# Mutating a minibinder against NosL

A tyrosine, the first of two side by side on a loop, marked the binding site on NosL, a nitrous oxide reductase accessory protein from Nitrospirota. Every structure and binding effect described here was computed, not measured.

Target sequence: MLVLLVFFSSGVASYAAEALKPNTKDKCSVCGMIVHPSPQWVAQIIFKDGSYAMFDGPKDMLKYYHNMPKYNKDKTQADISDIYVTDYYTAKPVKAQDITFVTGSDVMGPMGKEYVPVSDDKVKTFMVDHKGGKSVKFADIKAEDLSGEMPAQHKGH

Starting binder, 65 residues: QDFEGYTREELEEKAEELYEETMRLVEILKNDPSLSEKERAEIAEEKSRYNNEFYRYYREFLASQ

The two are predicted to dock like this:
């Protein structure tokens, strides 16, 4: 009988899955800007070893995810434990695979237009309210979609 | 354009005010369980307007000397 207590620690595993609260020193791993001023835009990748990357928006998180060698030579996608974004309507963290992203809306993030995280049941309302163009799931966002969002900028050479 | 005549200090001060309003509304969205769906949508829209203005001023502040 004692065992049961010990057995569980099953609660321990669930703790490892919680989103982290950014501290005032955390910087976006893509653009280098401080993350704290935009808590409603926070995205994060948590690695299996407990390290993390913070982002000031889903778009920069997606850029990092789809080109990790550019941003972190010591990690691959296989090292990821969890990915969190911030729900537009609740301002609470949610797992990236558990929410819908809306592109082409009039909602601005720190890097301009965004992949706005929206609960599945509110996507239609959001797109009407914000002239959103398309909804996509995390798994359906490809690297080429992000290249199109940053067209080969002759200005940026 | 809208920033003509602003000093760096005025840009920072305005950005801070907009940030504080954005955060006040974010906290309401996070912590008020009594919001109806309509109220939540209205507050999220107000938050979005302050958020967009914050980034307008904050980006100008970062670009200033």
């Amino acid at each position: 009988m004692l065992v049961l207590l010990v057995f569980f620690s099953s609660g321990v595993a669930s703790y490892a899955a919680e989103a982290l609260k950014p501290n005032t020193k955390d910087k976006c791993s893509v653009c280098g800007m401080i993350v704290h001023p935009s808590p409603q835009w926070v995205a994060q990748i948590i690695f299996k070893d407990g390290s993390y990357a913070m982002f000031d928006g889903p778009k920069d998180m997606l850029k990092y995810y789809h080109n990790m060698p550019k941003y972190n030579k010591d990690k691959t996608q296989a090292d990821i434990s969890d990915i969190y974004v911030t729900d537009y309507y609740t301002a609470k963290p949610v797992k990236a695979q558990d929410i819908t992203f809306v592109t082409g809306s009039d909602v601005m993030g720190p890097m301009g237009k965004e992949y706005v995280p929206v609960s599945d049941d509110k996507v239609k309302t959001f797109m009407v309210d914000h002239k959103g163009g398309k909804s996509v799931k995390f798994a359906d966002i490809k690297a080429e979609d992000l290249s199109g969002e940053m067209p080969a900028q002759h200005k940026g050479h | 354009q809208d920033f003509e005549g602003y000093t760096r200090e005025e840009l920072e001060e305005k950005a801070e005010e907009l940030y504080e309003e954005t955060m006040r509304l974010v906290e309401i969205l996070k912590n008020d369980p009594s919001l109806s769906e309509k109220e939540r949508a209205e507050i999220a829209e107000e938050k979005s307007r302050y958020n967009n203005e914050f980034y307008r001023y904050y980006r100008e502040f970062l670009a200033s000397q």

The binder's second helix ran past target Tyr88 and Tyr89 and along the loop bearing Met108, while its first helix lay against target Pro37, Pro39, Gln40 and Ala91. Each mutant was made from the best binder so far, called the template, and compared with it.

## Mutant 1

Our model estimated that glycine in place of Ala44, with proline in place of Phe54, greatly diminished binding. Ala44, in the second helix, had packed against target Tyr88 and Tyr89 and hydrogen-bonded to Tyr88 through its backbone; Phe54 had no steady contact. The mutant could not be placed reliably. Glycine and proline both destabilize helices, so either may have been responsible.

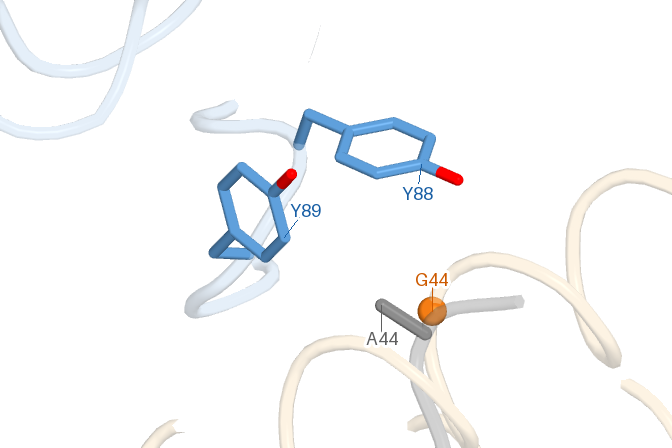
Glycine in place of Ala44 near target Tyr88 and Tyr89, overlaid on the template's pose, with the old side chain gray, the new orange and target residues blue. Only one of the repeated predictions is pictured each time, with dashes for its possible hydrogen bonds; the description keeps to bonds found in a majority of the models.

## Mutant 2

With proline in place of Glu37 and threonine in place of Asn51, estimated affinity was lower than the template's. Glu37 had formed a salt bridge with target Lys122. Asn51 had hydrogen-bonded to target Gln40, Trp41 and the Met108 backbone. Proline has no charge and threonine has less reach, but the mutant's pose was uncertain and the effects could not be separated.

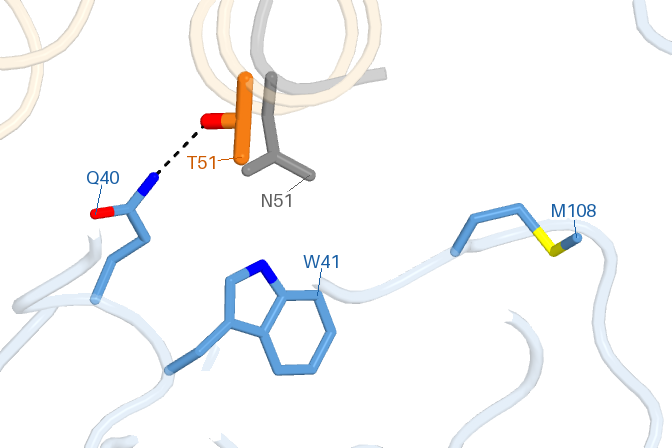
Threonine in place of Asn51, with target Gln40, Trp41 and Met108.

## Mutant 3

Phenylalanine in place of Thr22 and leucine in place of Ala44 gave a large predicted loss of affinity. Thr22, in the first helix, had only grazed target Gln40, whereas Ala44 sat against the tyrosine pair. No dependable pose emerged, and added bulk at either position may have held the chains apart.

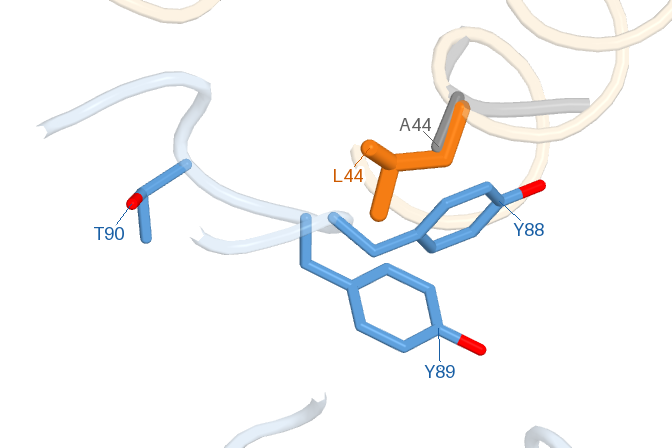
Leucine in place of Ala44, overlaid on the template's pose by target Tyr88, Tyr89 and Thr90.

## Mutant 4

With tyrosine in place of Asn51, the binder was predicted to hold the target more loosely than the template did. Its position on the target became uncertain. A large ring probably could not reproduce the compact amide's hydrogen bonds to target Gln40, Trp41 and Met108.

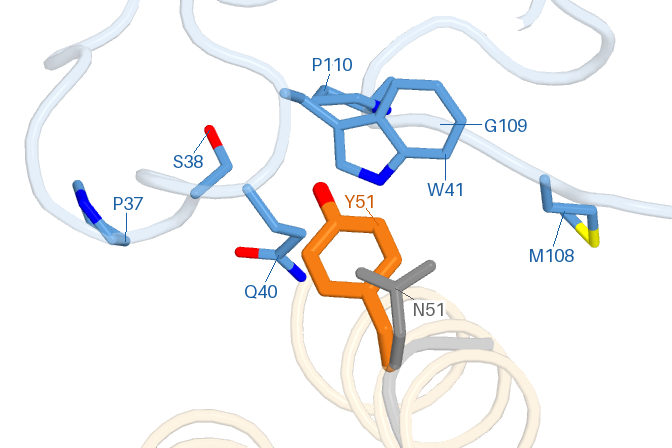
Tyrosine in place of Asn51, overlaid on the template's pose by target Gln40, Trp41 and Met108.

## Mutant 5

Predicted binding with phenylalanine in place of Arg40 was much weaker. Arg40, in the second helix, had both packed on target Tyr89 and hydrogen-bonded to its backbone. Phenylalanine can pack but has no side-chain donor, a plausible cause, though the new contacts could not be modelled reliably.

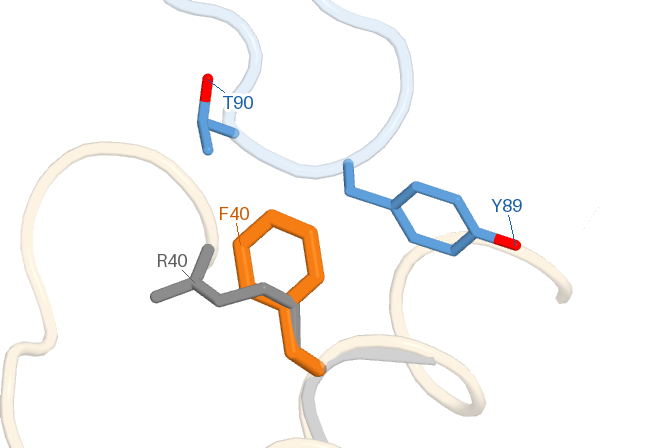
Phenylalanine in place of Arg40, overlaid on the template's pose by target Tyr89 and Thr90.

## Mutant 6

The model estimated that histidines in place of Glu37 and Ala44 sharply reduced binding. The mutations removed the acid that paired with target Lys122 and put a ring where a methyl group had met target Tyr88 and Tyr89. Either could have mattered, and the pose was unresolved.

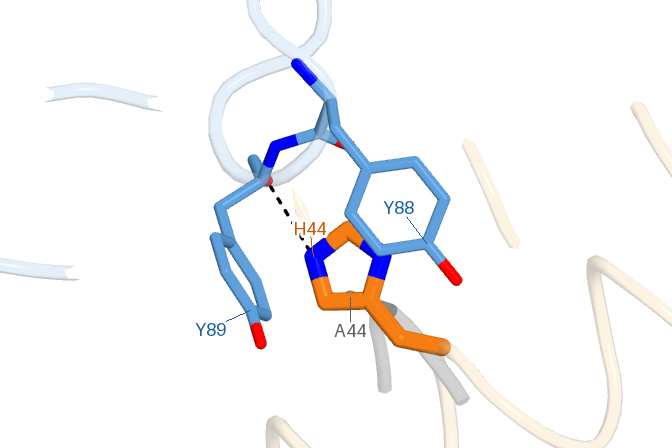
Histidine in place of Ala44, with target Tyr88 and Tyr89.

## Mutant 7

With tyrosines in place of Arg40 and Asn51, estimated affinity fell below the template's. Both original side chains had hydrogen-bonded to the target backbone, at Tyr89 and Met108 respectively. The drop was milder than with phenylalanine at position 40 alone, but without a trustworthy pose the contacts could not explain why.

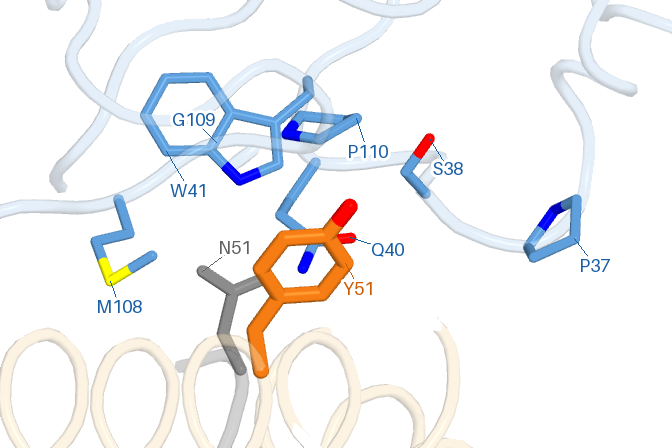
Tyrosine in place of Asn51, overlaid on the template's pose near target Gln40, Trp41 and Met108.

## Mutant 8

Methionine in place of Asn51 brought a large predicted loss of affinity. Methionine is flexible but lacks the amide that had bonded to target Gln40, Trp41 and Met108. Although no settled pose was found, the result suggested that hydrophobic packing could not replace those bonds.

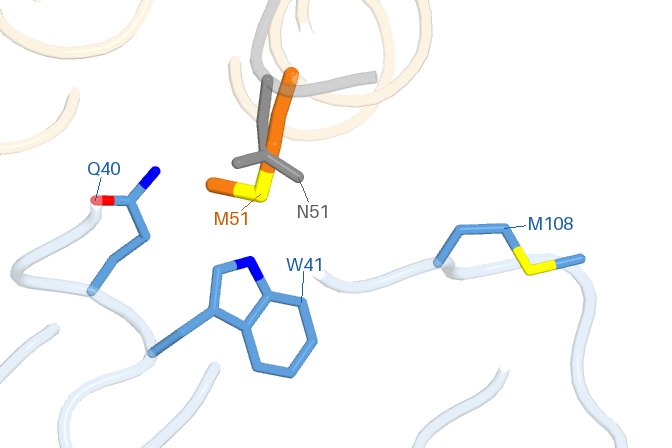
Methionine in place of Asn51, with target Gln40, Trp41 and Met108.

## Mutant 9

With asparagine in place of Ser48 and tyrosine in place of Phe54, the binder was predicted to hold on far more tightly. Ser48, midway along the second helix, had packed on target Tyr88; Asn48 lightly touched Tyr88, Val107 and His130. Position 54 still had no steady contact. Binder Glu45 gained packing on Tyr88, while binder Glu37 came near the like-charged target Asp121. These modest shifts did not explain so large a gain. Both mutations were carried into the new template.

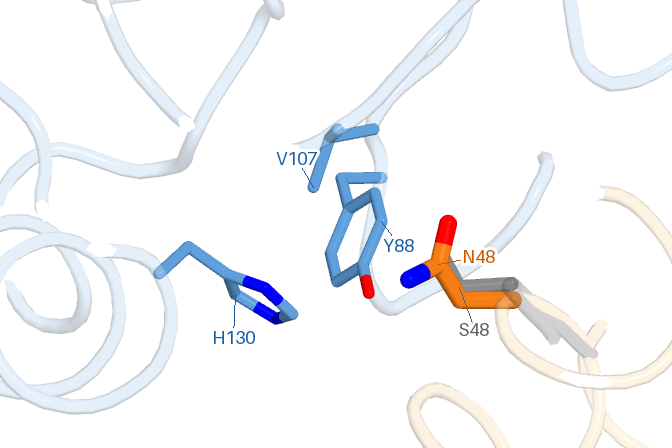
Asparagine in place of Ser48, with target Tyr88, Val107 and His130.

## Mutant 10

Modelled binding with alanine in place of Asn48 was much weaker. Alanine packed on target Tyr88 but no longer reached Val107 or His130, and binder Glu45 lost its packing on Tyr88. Hydrogen bonds gained by binder Ala44, Asn51 and Asn52 did not compensate. Because Tyr54 remained, this mutant showed that Asn48 itself mattered, perhaps for its longer, polar side chain.

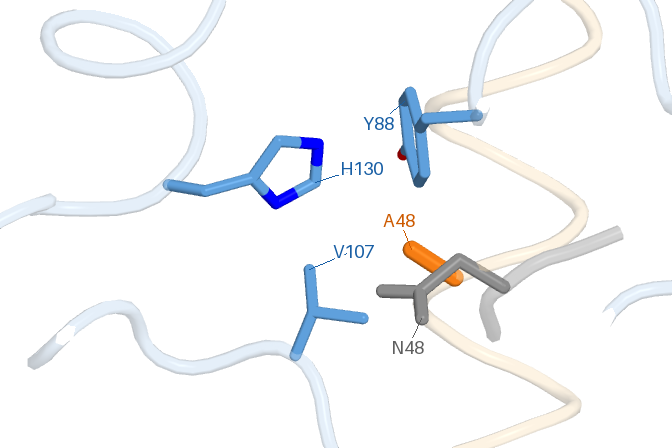
Alanine in place of Asn48, with target Tyr88, Val107 and His130.

## Mutant 11

Our model estimated that phenylalanine in place of Asn48, with asparagine in place of Tyr55, greatly diminished binding. Tyr55 had packed on target Gly109 and Pro110, a surface suited to a flat ring. Losing that ring or crowding position 48 could each have hurt; the predicted complex was too uncertain to tell.

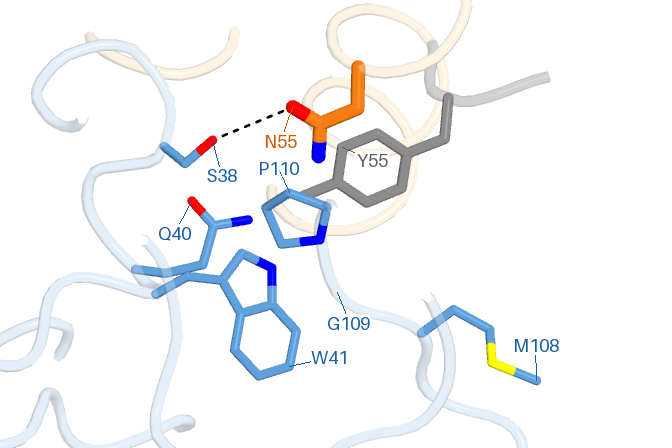
Asparagine in place of Tyr55, with target Trp41, Gly109 and Pro110.

## Mutant 12

With leucine in place of Ala44, estimated affinity was far below the template's. Ala44 had packed on target Tyr89, and the mutant had no reliable pose. Made alone this time, the mutation suggested that there was little room beside the tyrosines.

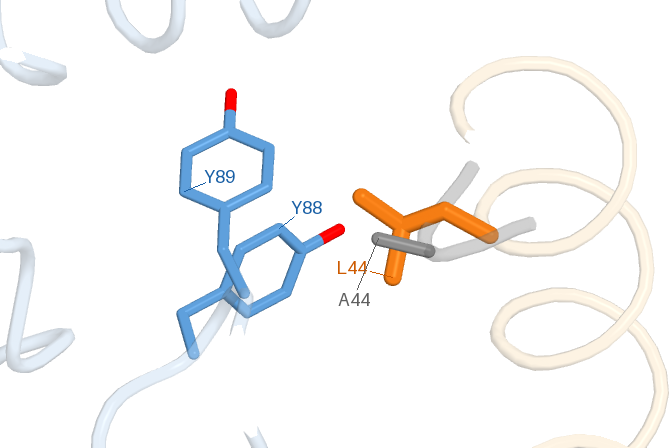
Leucine in place of Ala44, with target Tyr88 and Tyr89.

## Mutant 13

Glutamine in place of Asn51 gave a steep predicted loss of affinity. In this template Asn51 had hydrogen-bonded to target Gln40. Glutamine keeps the amide but adds a methylene, so reach seemed to matter as well as polarity, although the mutant's placement was doubtful.

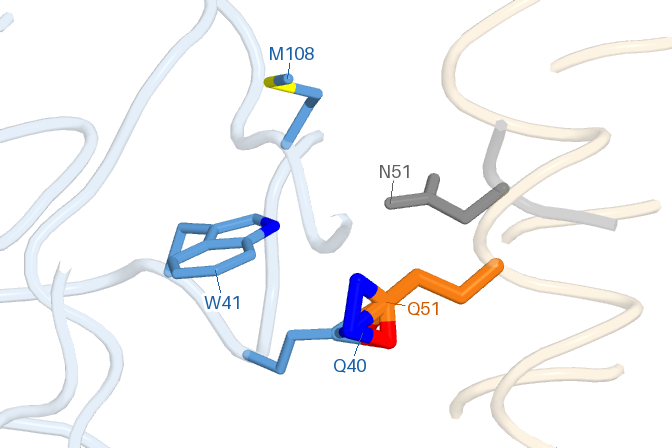
Glutamine in place of Asn51, with target Gln40, Trp41 and Met108.

## Mutant 14

With lysine in place of Glu45, the binder was expected to grip the target more tightly. Glu45 had packed on and hydrogen-bonded to target Tyr88 and His130, but lay close to the negative Asp129. Lys45 formed a salt bridge with Asp129 and packed on it and His130. Turning repulsion into attraction probably outweighed the lost hydrogen bonds. Binder Ala44 also regained its contacts with Tyr88, and binder Lys30 shifted from target Ala91 to Lys92. This mutant became the template.

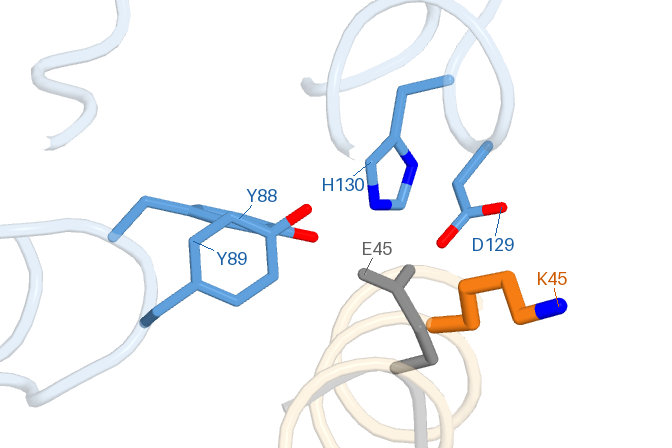
Lysine in place of Glu45, with target Tyr88, Asp129 and His130.

## Mutant 15

Predicted binding with phenylalanine in place of Ala44 was far weaker. The alanine had fitted closely against target Tyr88 and Tyr89, and the mutant found no convincing pose. As with leucine, crowding was the likely cause.

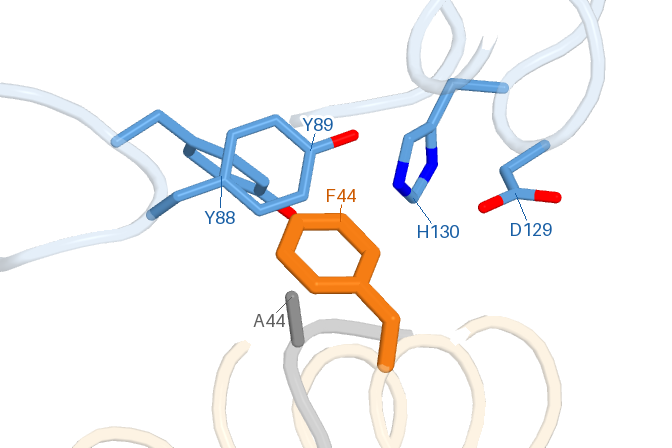
Phenylalanine in place of Ala44, with target Tyr88 and Tyr89.

## Mutant 16

The model estimated that glutamine in place of Lys30 left binding essentially unchanged. Lys30, in the first helix, had packed on target Lys92. Gln30 instead packed on target Ala91 and hydrogen-bonded to its backbone, and binder Glu37 regained its salt bridge with target Lys122. A positive charge therefore seemed dispensable here. The template kept Lys30.

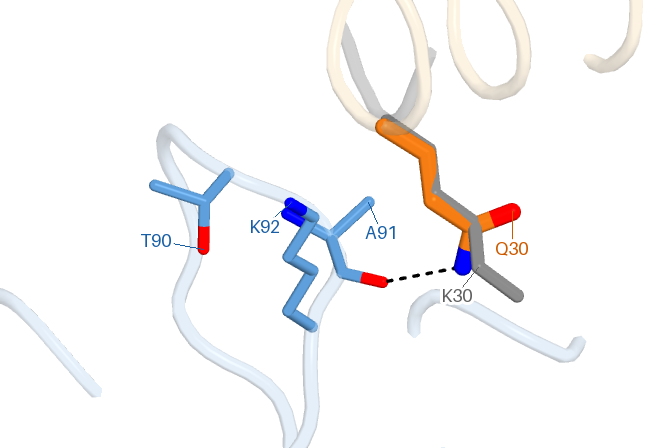
Glutamine in place of Lys30, with target Ala91 and Lys92.

## Mutant 17

With aspartate in place of Lys30 and phenylalanine in place of Lys47, estimated affinity was much lower than the template's. Lys30 had rested on target Lys92, while Lys47 had only brushed target Tyr88. Aspartate may have been too short, or phenylalanine too bulky, but the uncertain pose settled neither possibility.

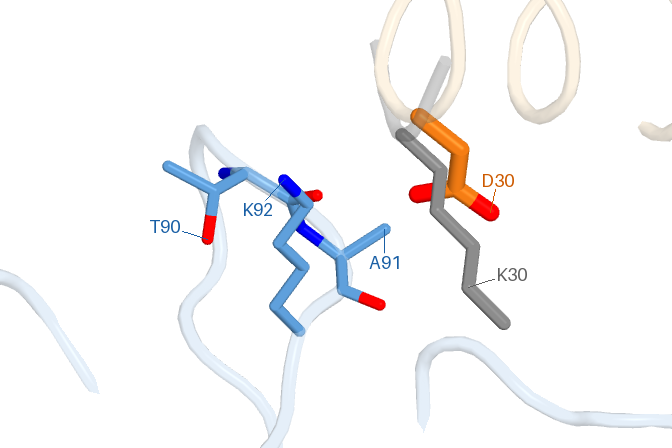
Aspartate in place of Lys30, overlaid on the template's pose by target Ala91 and Lys92.

## Mutant 18

Arginine in place of Ala41 gave a predicted gain in affinity. Ala41, a helical turn from Lys45, had made only glancing contact with target Tyr89, Thr125 and Asp129. Arg41 packed on Thr125 and Asp129 and took over the Asp129 salt bridge from Lys45, which also lost its packing on target His130. Binder Asn51 regained its bond to the target Met108 backbone, and Lys30 again touched target Ala91. Arginine's reach and charge probably suited this acidic spot, and the mutation was kept.

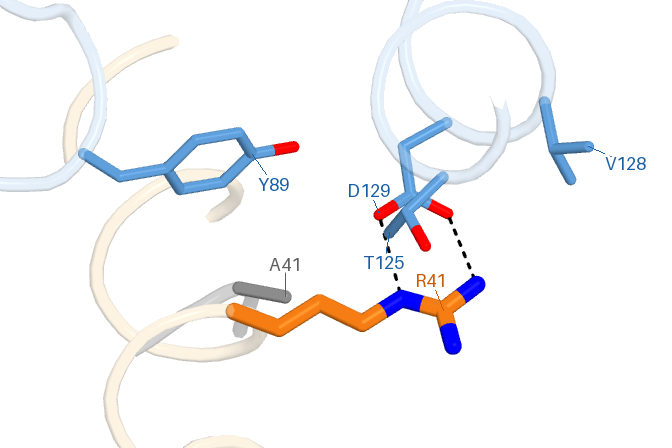
Arginine in place of Ala41, with target Thr125 and Asp129.

## The resulting binder

Mutant 18 was the best design overall, carrying Arg41, Lys45, Asn48 and Tyr54. Its interface was confidently modelled, and its predicted binding was far stronger than that of the starting binder.

Final sequence: QDFEGYTREELEEKAEELYEETMRLVEILKNDPSLSEKERREIAKEKNRYNNEYYRYYREFLASQ

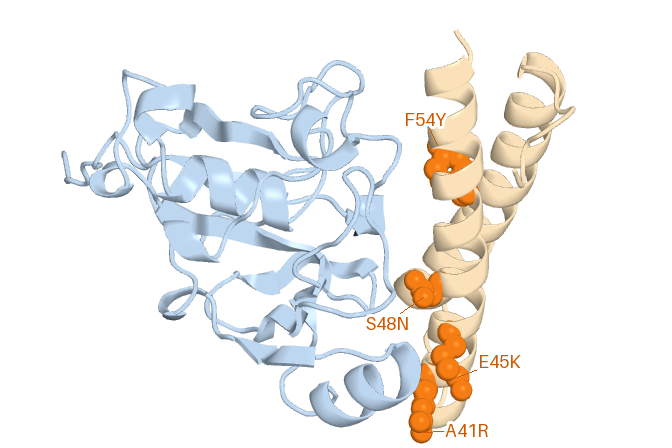
The final complex, with the target pale blue, the binder pale orange and side chains that differ from the start as orange spheres.

## What the predictions favored

The second helix carried most of the interface. Against target Tyr88 and Tyr89, the predictions favored a small alanine at binder position 44 and an arginine at 40 that could bond to the backbone. Near target Asp129 they favored long, positive side chains at 41 and 45. Asparagine was preferred at 48, where it finally hydrogen-bonded to target Asp106 and packed on Val107 and His130, and at 51, where it bonded to the Met108 backbone.

Binder Tyr19, Met23, Val26, Glu37, Asn52 and Tyr55 also made contacts, but were never mutated alone, and neither was position 54. Position 30 accepted lysine or glutamine. The predictions argued against bulk at 44, an acid at 45, an aromatic ring at 40, alanine at 48, and every replacement tried for Asn51, even glutamine.